User: An arginine on one of the target's helices reaches out to form a salt bridge with my starting nanobody. The target is a luciferase-like domain-containing protein from Actinomycetes.

Target sequence: MAHCRVPWQNQAPLGPVSACPLSGRRLLNGLRVFPHTESGTIPTWVGVGGSPESVVRTARHGFALMLAIIGGDVARFAPFSELFGRALAEFGQPVRPVGVHAPGHVAATDEQAWEEFLPHLEKTMRKVSAERGFRPPTRAELMRDVAPGGALHVGSPETVARKIADSLRTLGATRFDLKYGMAGMAHAHVL

Starting nanobody: QVQLQESGGGLVQAGGSLRLSCAASGRTLAIDAMGWFRQAPGKEREFVAAVSILLGDTYYADSVKGRFTISRDNAKNTVFLQMNSLKPEDTAVYYCAGWLDSSGGFRSSNADYWGKGTQVTVSS

Backbone model:
């Protein structure tokens, strides 16, 4: 079972297990291996939805780990990075990088970014909460995810860059993929 | 493979306390959650408490909330159940359970690993 477990109580469903944002890409469809590894430095990245088993499986194969963090506090996921490192060592694999895939939106100012993002995010959350049978998050809960340490990377270019740097530092990660389609715009295949 | 070993059961007077331990050994890295079920004679096995190993979230059956506390020591791959204010109704065999995937809830049918159980008897 591909496991995009709710990383936060009010699950943003743009990354459900069967439709994790990373599963739609060839490099992100699990155990796919592209060009001969001896020919270069093309890393295979595996997106995971927060299950220890998927992290351990990624480490067993010696692939880079992409953490899909769609809500809640980013620091909450640091144990998954730590598990990955321990699992790599246990399986005799070299050190591999960790990356972060998280939703966001950039505008000229923080207020403008939030004003543009929030209505689409709320609409998306209501739709998928109904599909999954749980209550949609309140606006206050979503605002906490935009605050420092939260998973929603929304703001001015300077604010988002600073938040990305903090998220990478917190998780010991070296790659960040900003998911700009999560706000409920017509990007269903990105989801 | 994962083996689960419980300890700490015994006889205790009503109102007393016990602390159960469950140590996991083997290939424990992939364990998502560990927890406890109990089974009284003639009854179905029922959920008591669980803890997410990496995230530390705790979950309790309504019948034990406020009296029991589940905790973990990840360095030792061990979870504990502190049982306070024990009642005769808490008398049961307590089983440790482990889940590789707890996203569907903490159902006995979905548990991947089980201990052998430890008896807890609460006398009035």
């Amino acid at each position: 079972m591909a496991h995009c477990r709710v990383p936060w109580q009010n699950q943003a469903p743009l990354g459900p297990v069967s439709a994790c944002p990373l599963s739609g890409r060839r490099l992100l469809n699990g155990l796919r291996v592209f060009p001969h590894t001896e020919s270069g430095t093309i890393p295979t990245w595996v997106g995971v939805g927060g299950s220890p088993e998927s992290v351990v499986r990624t480490a067993r194969h010696g692939f880079a780990l992409m953490l899909a963090i769609i809500g809640g506090d980013v620091a909450r996921f640091a144990p998954f990075s730590e598990l990955f490192g321990r699992a790599l060592a246990e399986f005799g694999q070299p050190v591999r990088p960790v990356g972060v895939h998280a939703p966001g939106h950039v505008a000229a100012t923080d207020e403008q970014a939030w004003e543009e993002f929030l209505p689409h995010l709320e609409k998306t959350m209501r739709k998928v909460s109904a599909e999954r049978g749980f209550r949609p998050p309140t606006r206050a809960e979503l605002m906490r995810d935009v605050a420092p340490g939260g998973a929603l990377h929304v703001g001015s270019p300077e604010t988002v860059a600073r938040k990305i740097a903090d998220s990478l530092r917190t998780l010991g990660a070296t790659r960040f993929d900003l998911k700009y389609g999560m706000a409920g715009m017509a990007h269903a295949h990105v989801l | 493979q994962v083996q689960l070993q419980e300890s700490g059961g015994g006889l205790v007077q009503a109102g007393g306390s016990l602390r159960l331990s469950c140590a996991a050994s083997g290939r424990t890295l992939a364990i998502d959650a560990m927890g406890w079920f109990r089974q009284a004679p003639g009854k179905e096995r029922e959920f008591v408490a669980a803890v997410s190993i990496l995230l530390g979230d705790t979950y309790y059956a309504d019948s034990v909330k406020g009296r029991f506390t589940i905790s973990r020591d990840n360095a030792k791959n061990t979870v504990f159940l502190q049982m306070n204010s024990l009642k005769p109704e808490d008398t049961a065999v307590y089983y440790c359970a482990g889940w590789l995937d707890s996203s569907g809830g903490f159902r006995s049918s979905n548990a991947d690993y089980w201990g052998k159980g430890t008896q807890v008897t609460v006398s009035s």

How do they meet?

Expert: Every structure and outcome here is a prediction, with no binding measurements behind it. Numbering is sequential along each chain, without an antibody scheme. That arginine is the target's Arg76, paired with the binder's Asp57 in CDR2. The rest of the site is mostly helical, including the target's nonpolar Pro52, Val56, Pro79, Phe80 and Leu83, and is covered by the binder's CDR1 and CDR2 loops.

User: The first trial puts tyrosine in place of Leu29, valine in place of Ile31 and tyrosine in place of Leu55. Leu29 rests on the target's Leu83, Ala87 and Glu90, Ile31 grazes its Pro52, and Leu55 lies against its Arg76 and Phe80. Which way does binding move?

Expert: Sharply downward, in the prediction, with no reliable pose. The rings may fit poorly where the leucines sit, but the replacements cannot be judged separately.

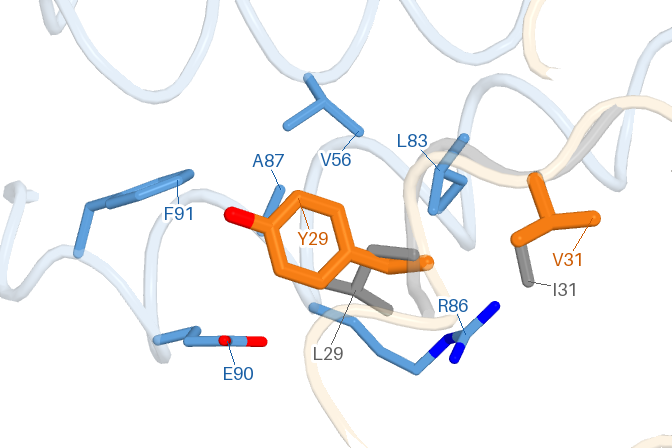
Tyrosine in place of Leu29 and valine in place of Ile31, laid onto the earlier pose near the target's Leu83, Ala87 and Glu90, with old side chains gray, new ones orange and target residues blue. These views use one predicted model apiece and draw its polar contacts as dashes; a bond that most other predictions lack is treated as absent in the text.

User: Take tryptophan in place of Asp32, glutamine in place of Leu54 and isoleucine in place of Leu55. Asp32 touches the target's Pro52, and Leu54 nestles among its Pro52, Pro79, Phe80 and Leu83. Is this a worse binder than the starting design?

Expert: Yes, it is predicted to bind far worse, and its placement is uncertain. A polar glutamine in that greasy pocket is one plausible cause among the changes.

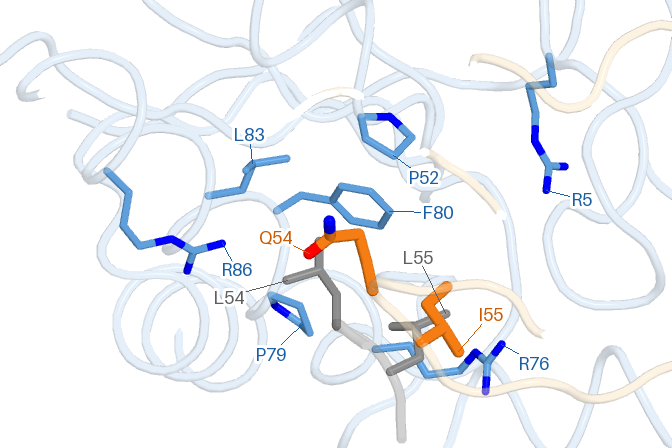
Glutamine in place of Leu54 and isoleucine in place of Leu55, with the target's Pro52, Arg76, Pro79, Phe80 and Leu83.

User: Is tryptophan in place of Leu55, beside the target's Arg76 and Phe80, an improvement by itself?

Expert: No, a large predicted step backward, without a dependable pose. With the rest of the binder as it stands, the bulky ring may have trouble fitting.

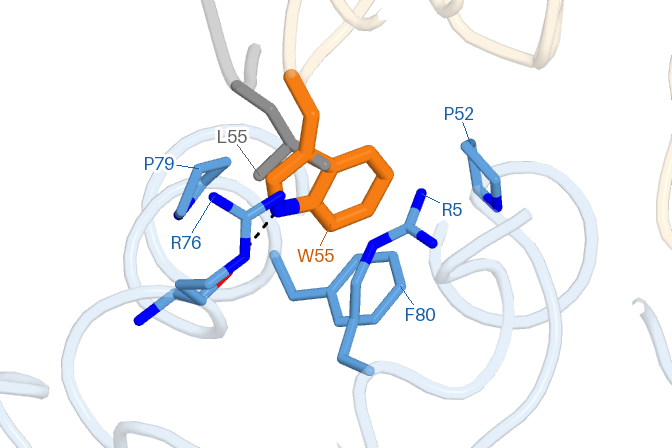
Tryptophan in place of Leu55, with the target's Arg76, Pro79 and Phe80.

User: Ala30 in CDR1 touches the target's Glu53 and Val56. Where does serine in place of Ala30 move binding?

Expert: Predicted binding stays about put. The pose shifts, and the serine keeps contact with Glu53 but leaves Val56. A small polar group seems tolerable here without adding anything, so alanine stays.

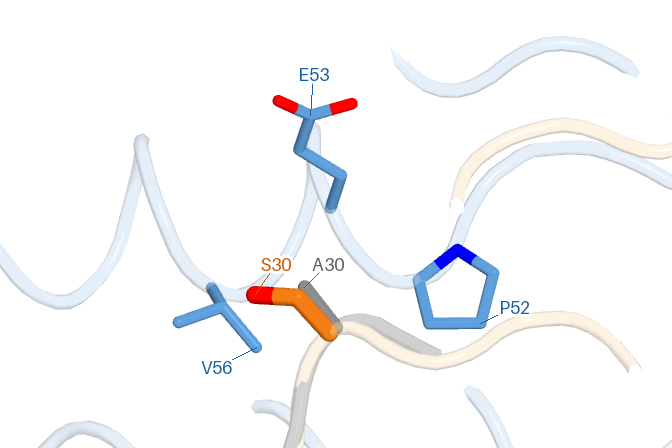
Serine in place of Ala30, with the old binder laid onto the new pose by the target's Pro52, Glu53 and Val56.

User: Back at the contact with the target's Arg76 and Phe80, does tyrosine in place of Leu55 alone make a worse binder?

Expert: Yes, far worse in the model, which finds no convincing pose. This replacement is enough to cause a loss like the first trial's, perhaps because a rigid ring cannot mimic leucine's packing in this setting.

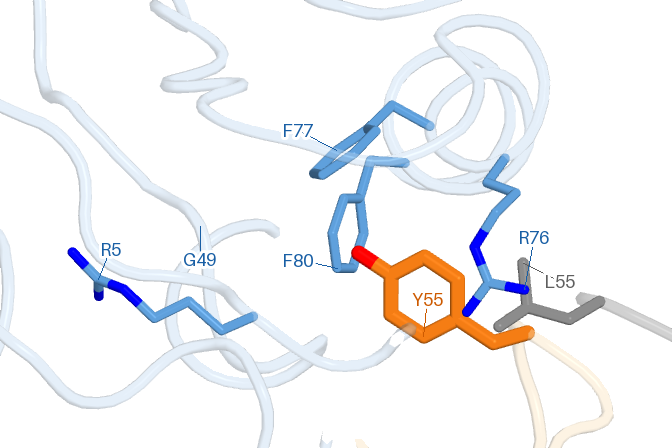
Tyrosine in place of Leu55, with the target's Gly49, Arg76, Phe77 and Phe80.

User: Ile31 only brushes the target's Pro52. Is tryptophan in place of Ile31 an improvement?

Expert: No, a big step backward is predicted, with no settled pose. So slight a contact does not explain that. The isoleucine may instead support the shape of CDR1.

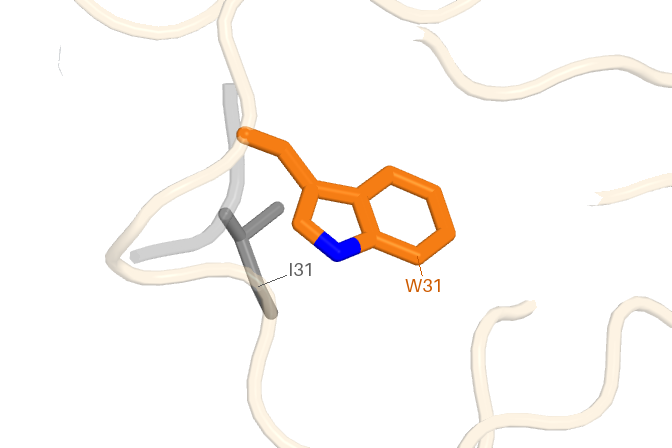
Tryptophan in place of Ile31, with no target residue near enough to be drawn.

User: This trial combines tyrosine in place of Leu29, phenylalanine in place of Ile31 and phenylalanine in place of Leu55. The old residues meet the target around Leu83, Pro52 and Phe80, respectively. Which way does binding go?

Expert: Steeply downward, as computed, and no pose is trustworthy. Adding so much aromatic bulk at once may crowd the loops, though no single ring can be blamed.

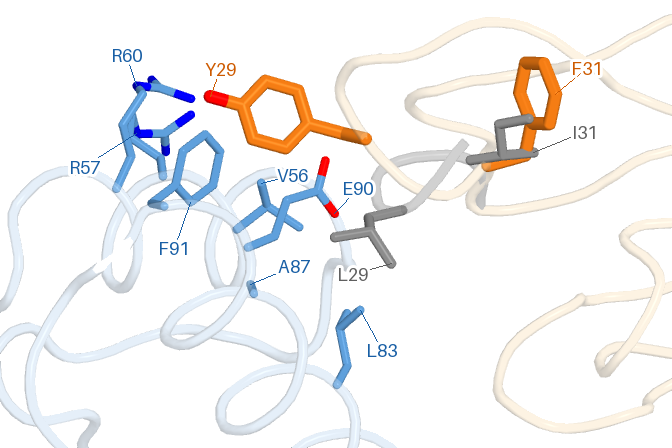
Tyrosine in place of Leu29 and phenylalanine in place of Ile31, laid onto the earlier pose near the target's Val56, Leu83, Glu90 and Phe91.

User: Asp32 sits against the target's Pro52. Is the binder worse with valine in place of Asp32?

Expert: Yes, it is expected to bind much worse, with no clear pose. Valine might seem a natural partner for proline, so the contact offers no explanation. Possibly the aspartate's charge or shape helps organize the loop.

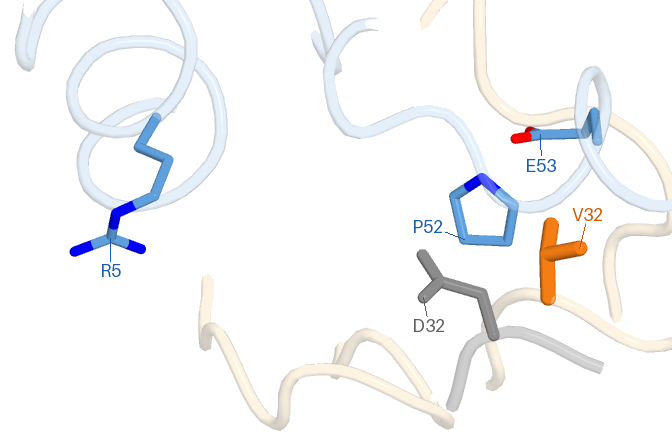
Valine in place of Asp32, with the target's Pro52 and Glu53.

User: Consider asparagine in place of Asp32, phenylalanine in place of Leu54 and arginine in place of Ser103. Asp32 and Leu54 share the target's Pro52, while Ser103 in CDR3 has no lasting contact. Is that an improvement?

Expert: No, predicted binding falls a long way and the pose is unresolved. Losing the aspartate is a suspect, given the valine result, but the other replacements could also contribute.

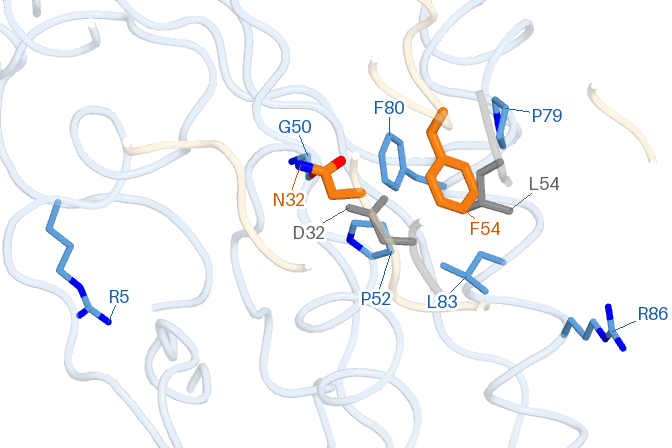
Phenylalanine in place of Leu54 and asparagine in place of Asp32, with the target's Pro52, Pro79, Phe80 and Leu83.

User: Asp57 makes the salt bridge to the target's Arg76. In what direction does glutamate in place of Asp57 move binding?

Expert: Downward, according to the prediction. The salt bridge survives, but the pose shifts. The longer side chain probably keeps the charges paired at some cost to the fit elsewhere.

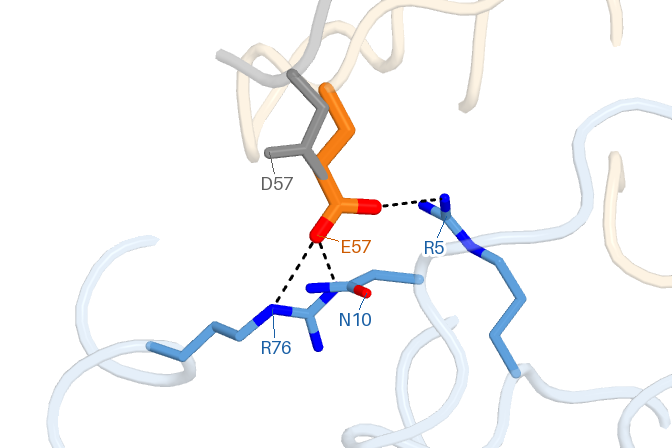
Glutamate in place of Asp57, with the target's Arg5, Asn10 and Arg76.

User: At that same salt bridge, does tyrosine in place of Asp57 give a worse binder?

Expert: Yes, far worse in the prediction, with no credible pose. Tyrosine has no negative charge to offer the target's Arg76. Taken with the glutamate result, this suggests that both charge and length matter.

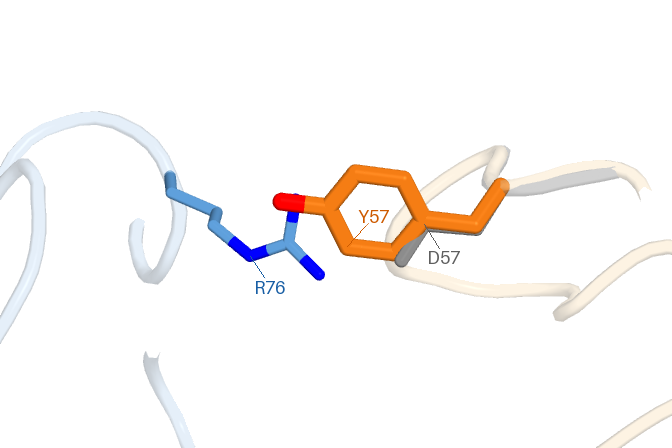
Tyrosine in place of Asp57, laid onto the earlier pose beside the target's Arg76.

User: Next come arginine in place of Leu29, glutamine in place of Ala30 and arginine in place of Asp32. The old residues touch the target around Leu83, Val56 and Pro52, respectively. Is this an improvement?

Expert: No, a major computed step backward, lacking a reliable pose. Long polar side chains probably suit this largely nonpolar surface poorly, and the charge at position 32 is reversed too. The starting design remains the best design so far.

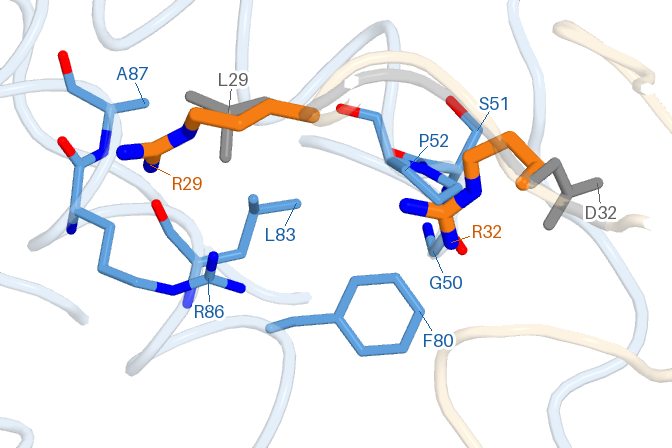
Arginine in place of Leu29 and of Asp32, laid onto the earlier pose near the target's Pro52, Phe80, Leu83 and Arg86.

User: Arg27 in CDR1 makes no steady contact with the target. Where does phenylalanine in place of Arg27 take binding?

Expert: Upward, in the model. The pose shifts, and Phe27 settles against the target's Val56, Glu90 and Phe91. The ring likely extends the hydrophobic interface onto a patch the arginine leaves unused. This becomes the best design so far, and Phe27 is carried forward.

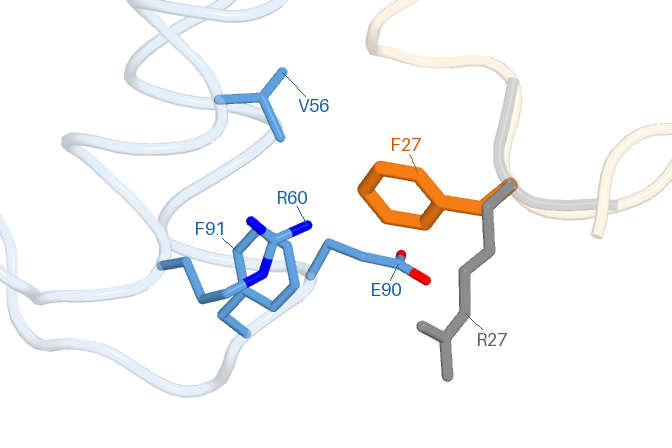
Phenylalanine in place of Arg27, with the old binder laid onto the new pose by the target's Val56, Arg60, Glu90 and Phe91.

User: On that design, take tyrosine in place of Leu54, tryptophan in place of Leu55 and lysine in place of Leu100. Leu54 occupies the target's pocket between Pro52 and Leu83, Leu55 meets its Arg76 and Phe80, and Leu100 in CDR3 touches its Glu53. Is this a worse binder?

Expert: No, it is predicted to bind better, and all three replacements are carried forward. Tyr54 keeps the leucine's partners. Trp55 spreads across the target's Gly50, Arg76, Phe77 and Phe80, with a backbone hydrogen bond to Arg76, while Lys100 only skims Glu53. As the pose shifts, the binder's Leu29 trades the target's Glu90 for Arg86, and its Ala30 loses Glu53.

Since the same tryptophan fares badly alone, its fit seems to depend on context. Phe27, Tyr54 or Lys100 may allow a pose with room for it, but no replacement can be credited separately.

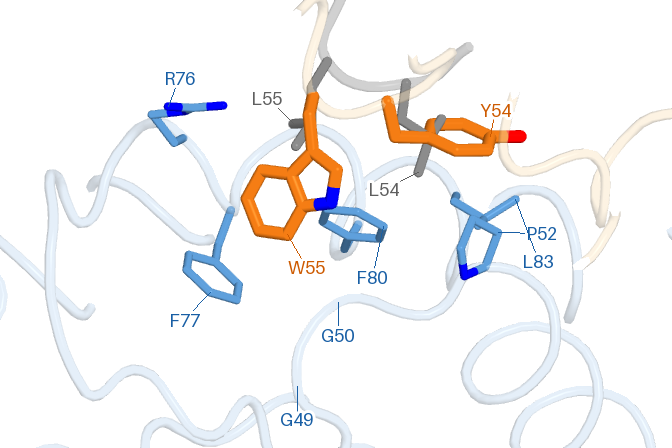
Tyrosine in place of Leu54 and tryptophan in place of Leu55, with the target's Gly50, Pro52, Arg76, Phe77, Phe80 and Leu83.

User: Now take alanine in place of Leu29, phenylalanine in place of Ile31 and asparagine in place of Asp32. Leu29 lies on the target's Leu83, Arg86 and Ala87, with Ile31 and Asp32 at its Pro52. Does this improve on the best design so far?

Expert: No, it is a large predicted step backward, with no firm pose. Alanine probably gives up helix packing, and the other replacements may unsettle CDR1. Their shares are unknown.

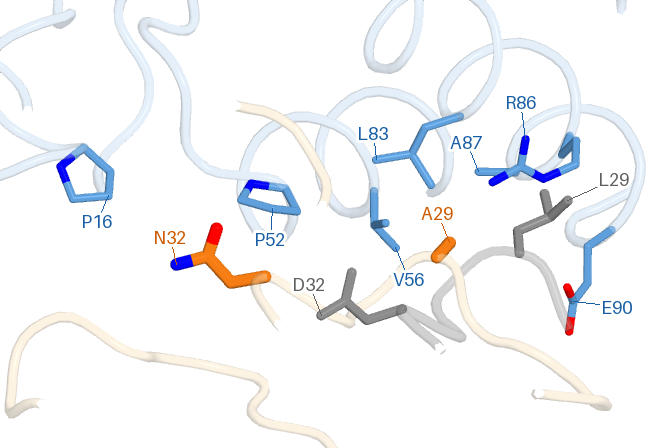
Alanine in place of Leu29 and asparagine in place of Asp32, with the target's Pro52, Leu83, Arg86 and Ala87.

User: What about lysine in place of Leu29, isoleucine in place of Ala30 and alanine in place of Ile31? The old residues lie by the target's Leu83, Val56 and Pro52, respectively. Which way does binding move?

Expert: Far downward, as modelled, again without a dependable pose. Lysine brings a positive charge near the target's Arg86, isoleucine may crowd its Val56, and alanine may leave the loop underpacked. Any of these could be responsible.

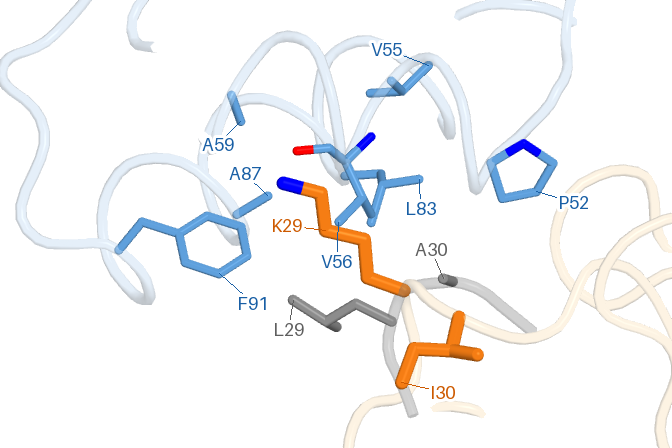
Lysine in place of Leu29 and isoleucine in place of Ala30, laid onto the earlier pose near the target's Val56, Leu83, Ala87 and Phe91.

User: Which design is best overall, and what does this target want?

Expert: The best carries Phe27, Tyr54, Trp55 and Lys100. It is predicted to bind far better than the start, with moderate confidence in its interface.

Final sequence: QVQLQESGGGLVQAGGSLRLSCAASGFTLAIDAMGWFRQAPGKEREFVAAVSIYWGDTYYADSVKGRFTISRDNAKNTVFLQMNSLKPEDTAVYYCAGWKDSSGGFRSSNADYWGKGTQVTVSS

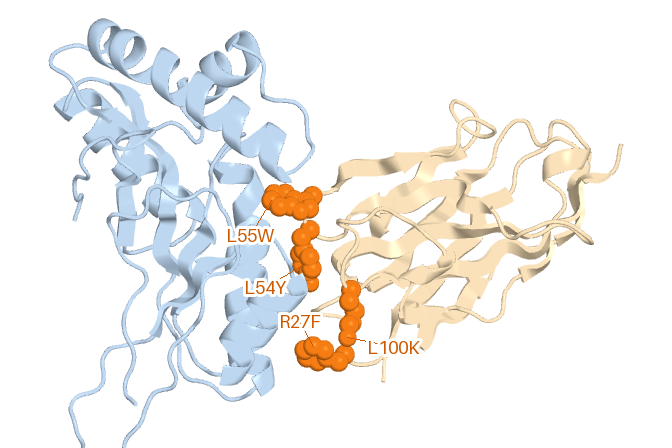
The whole final complex, with the target pale blue, the binder pale orange and side chains that differ from the start as orange spheres.

The predictions favor broad hydrophobic packing from CDR1 and CDR2, alongside a short acidic side chain, the binder's Asp57, paired with the target's Arg76. The binder's position 27 suits phenylalanine against the target's Val56 and Phe91. Its position 54 takes leucine or, in the final combination, tyrosine against the target's Pro52, Pro79, Phe80 and Leu83. Tryptophan at 55 is favored only in that combination.

They also favor keeping the binder's Leu29 on the target's Leu83 and Ala87, and a small residue at 30, although the losses at these positions all come from combined replacements. What they advise against is replacing the binder's Ile31 or Asp32, lengthening or neutralizing its Asp57, or putting tyrosine or tryptophan at 55 in an otherwise unchanged starting binder.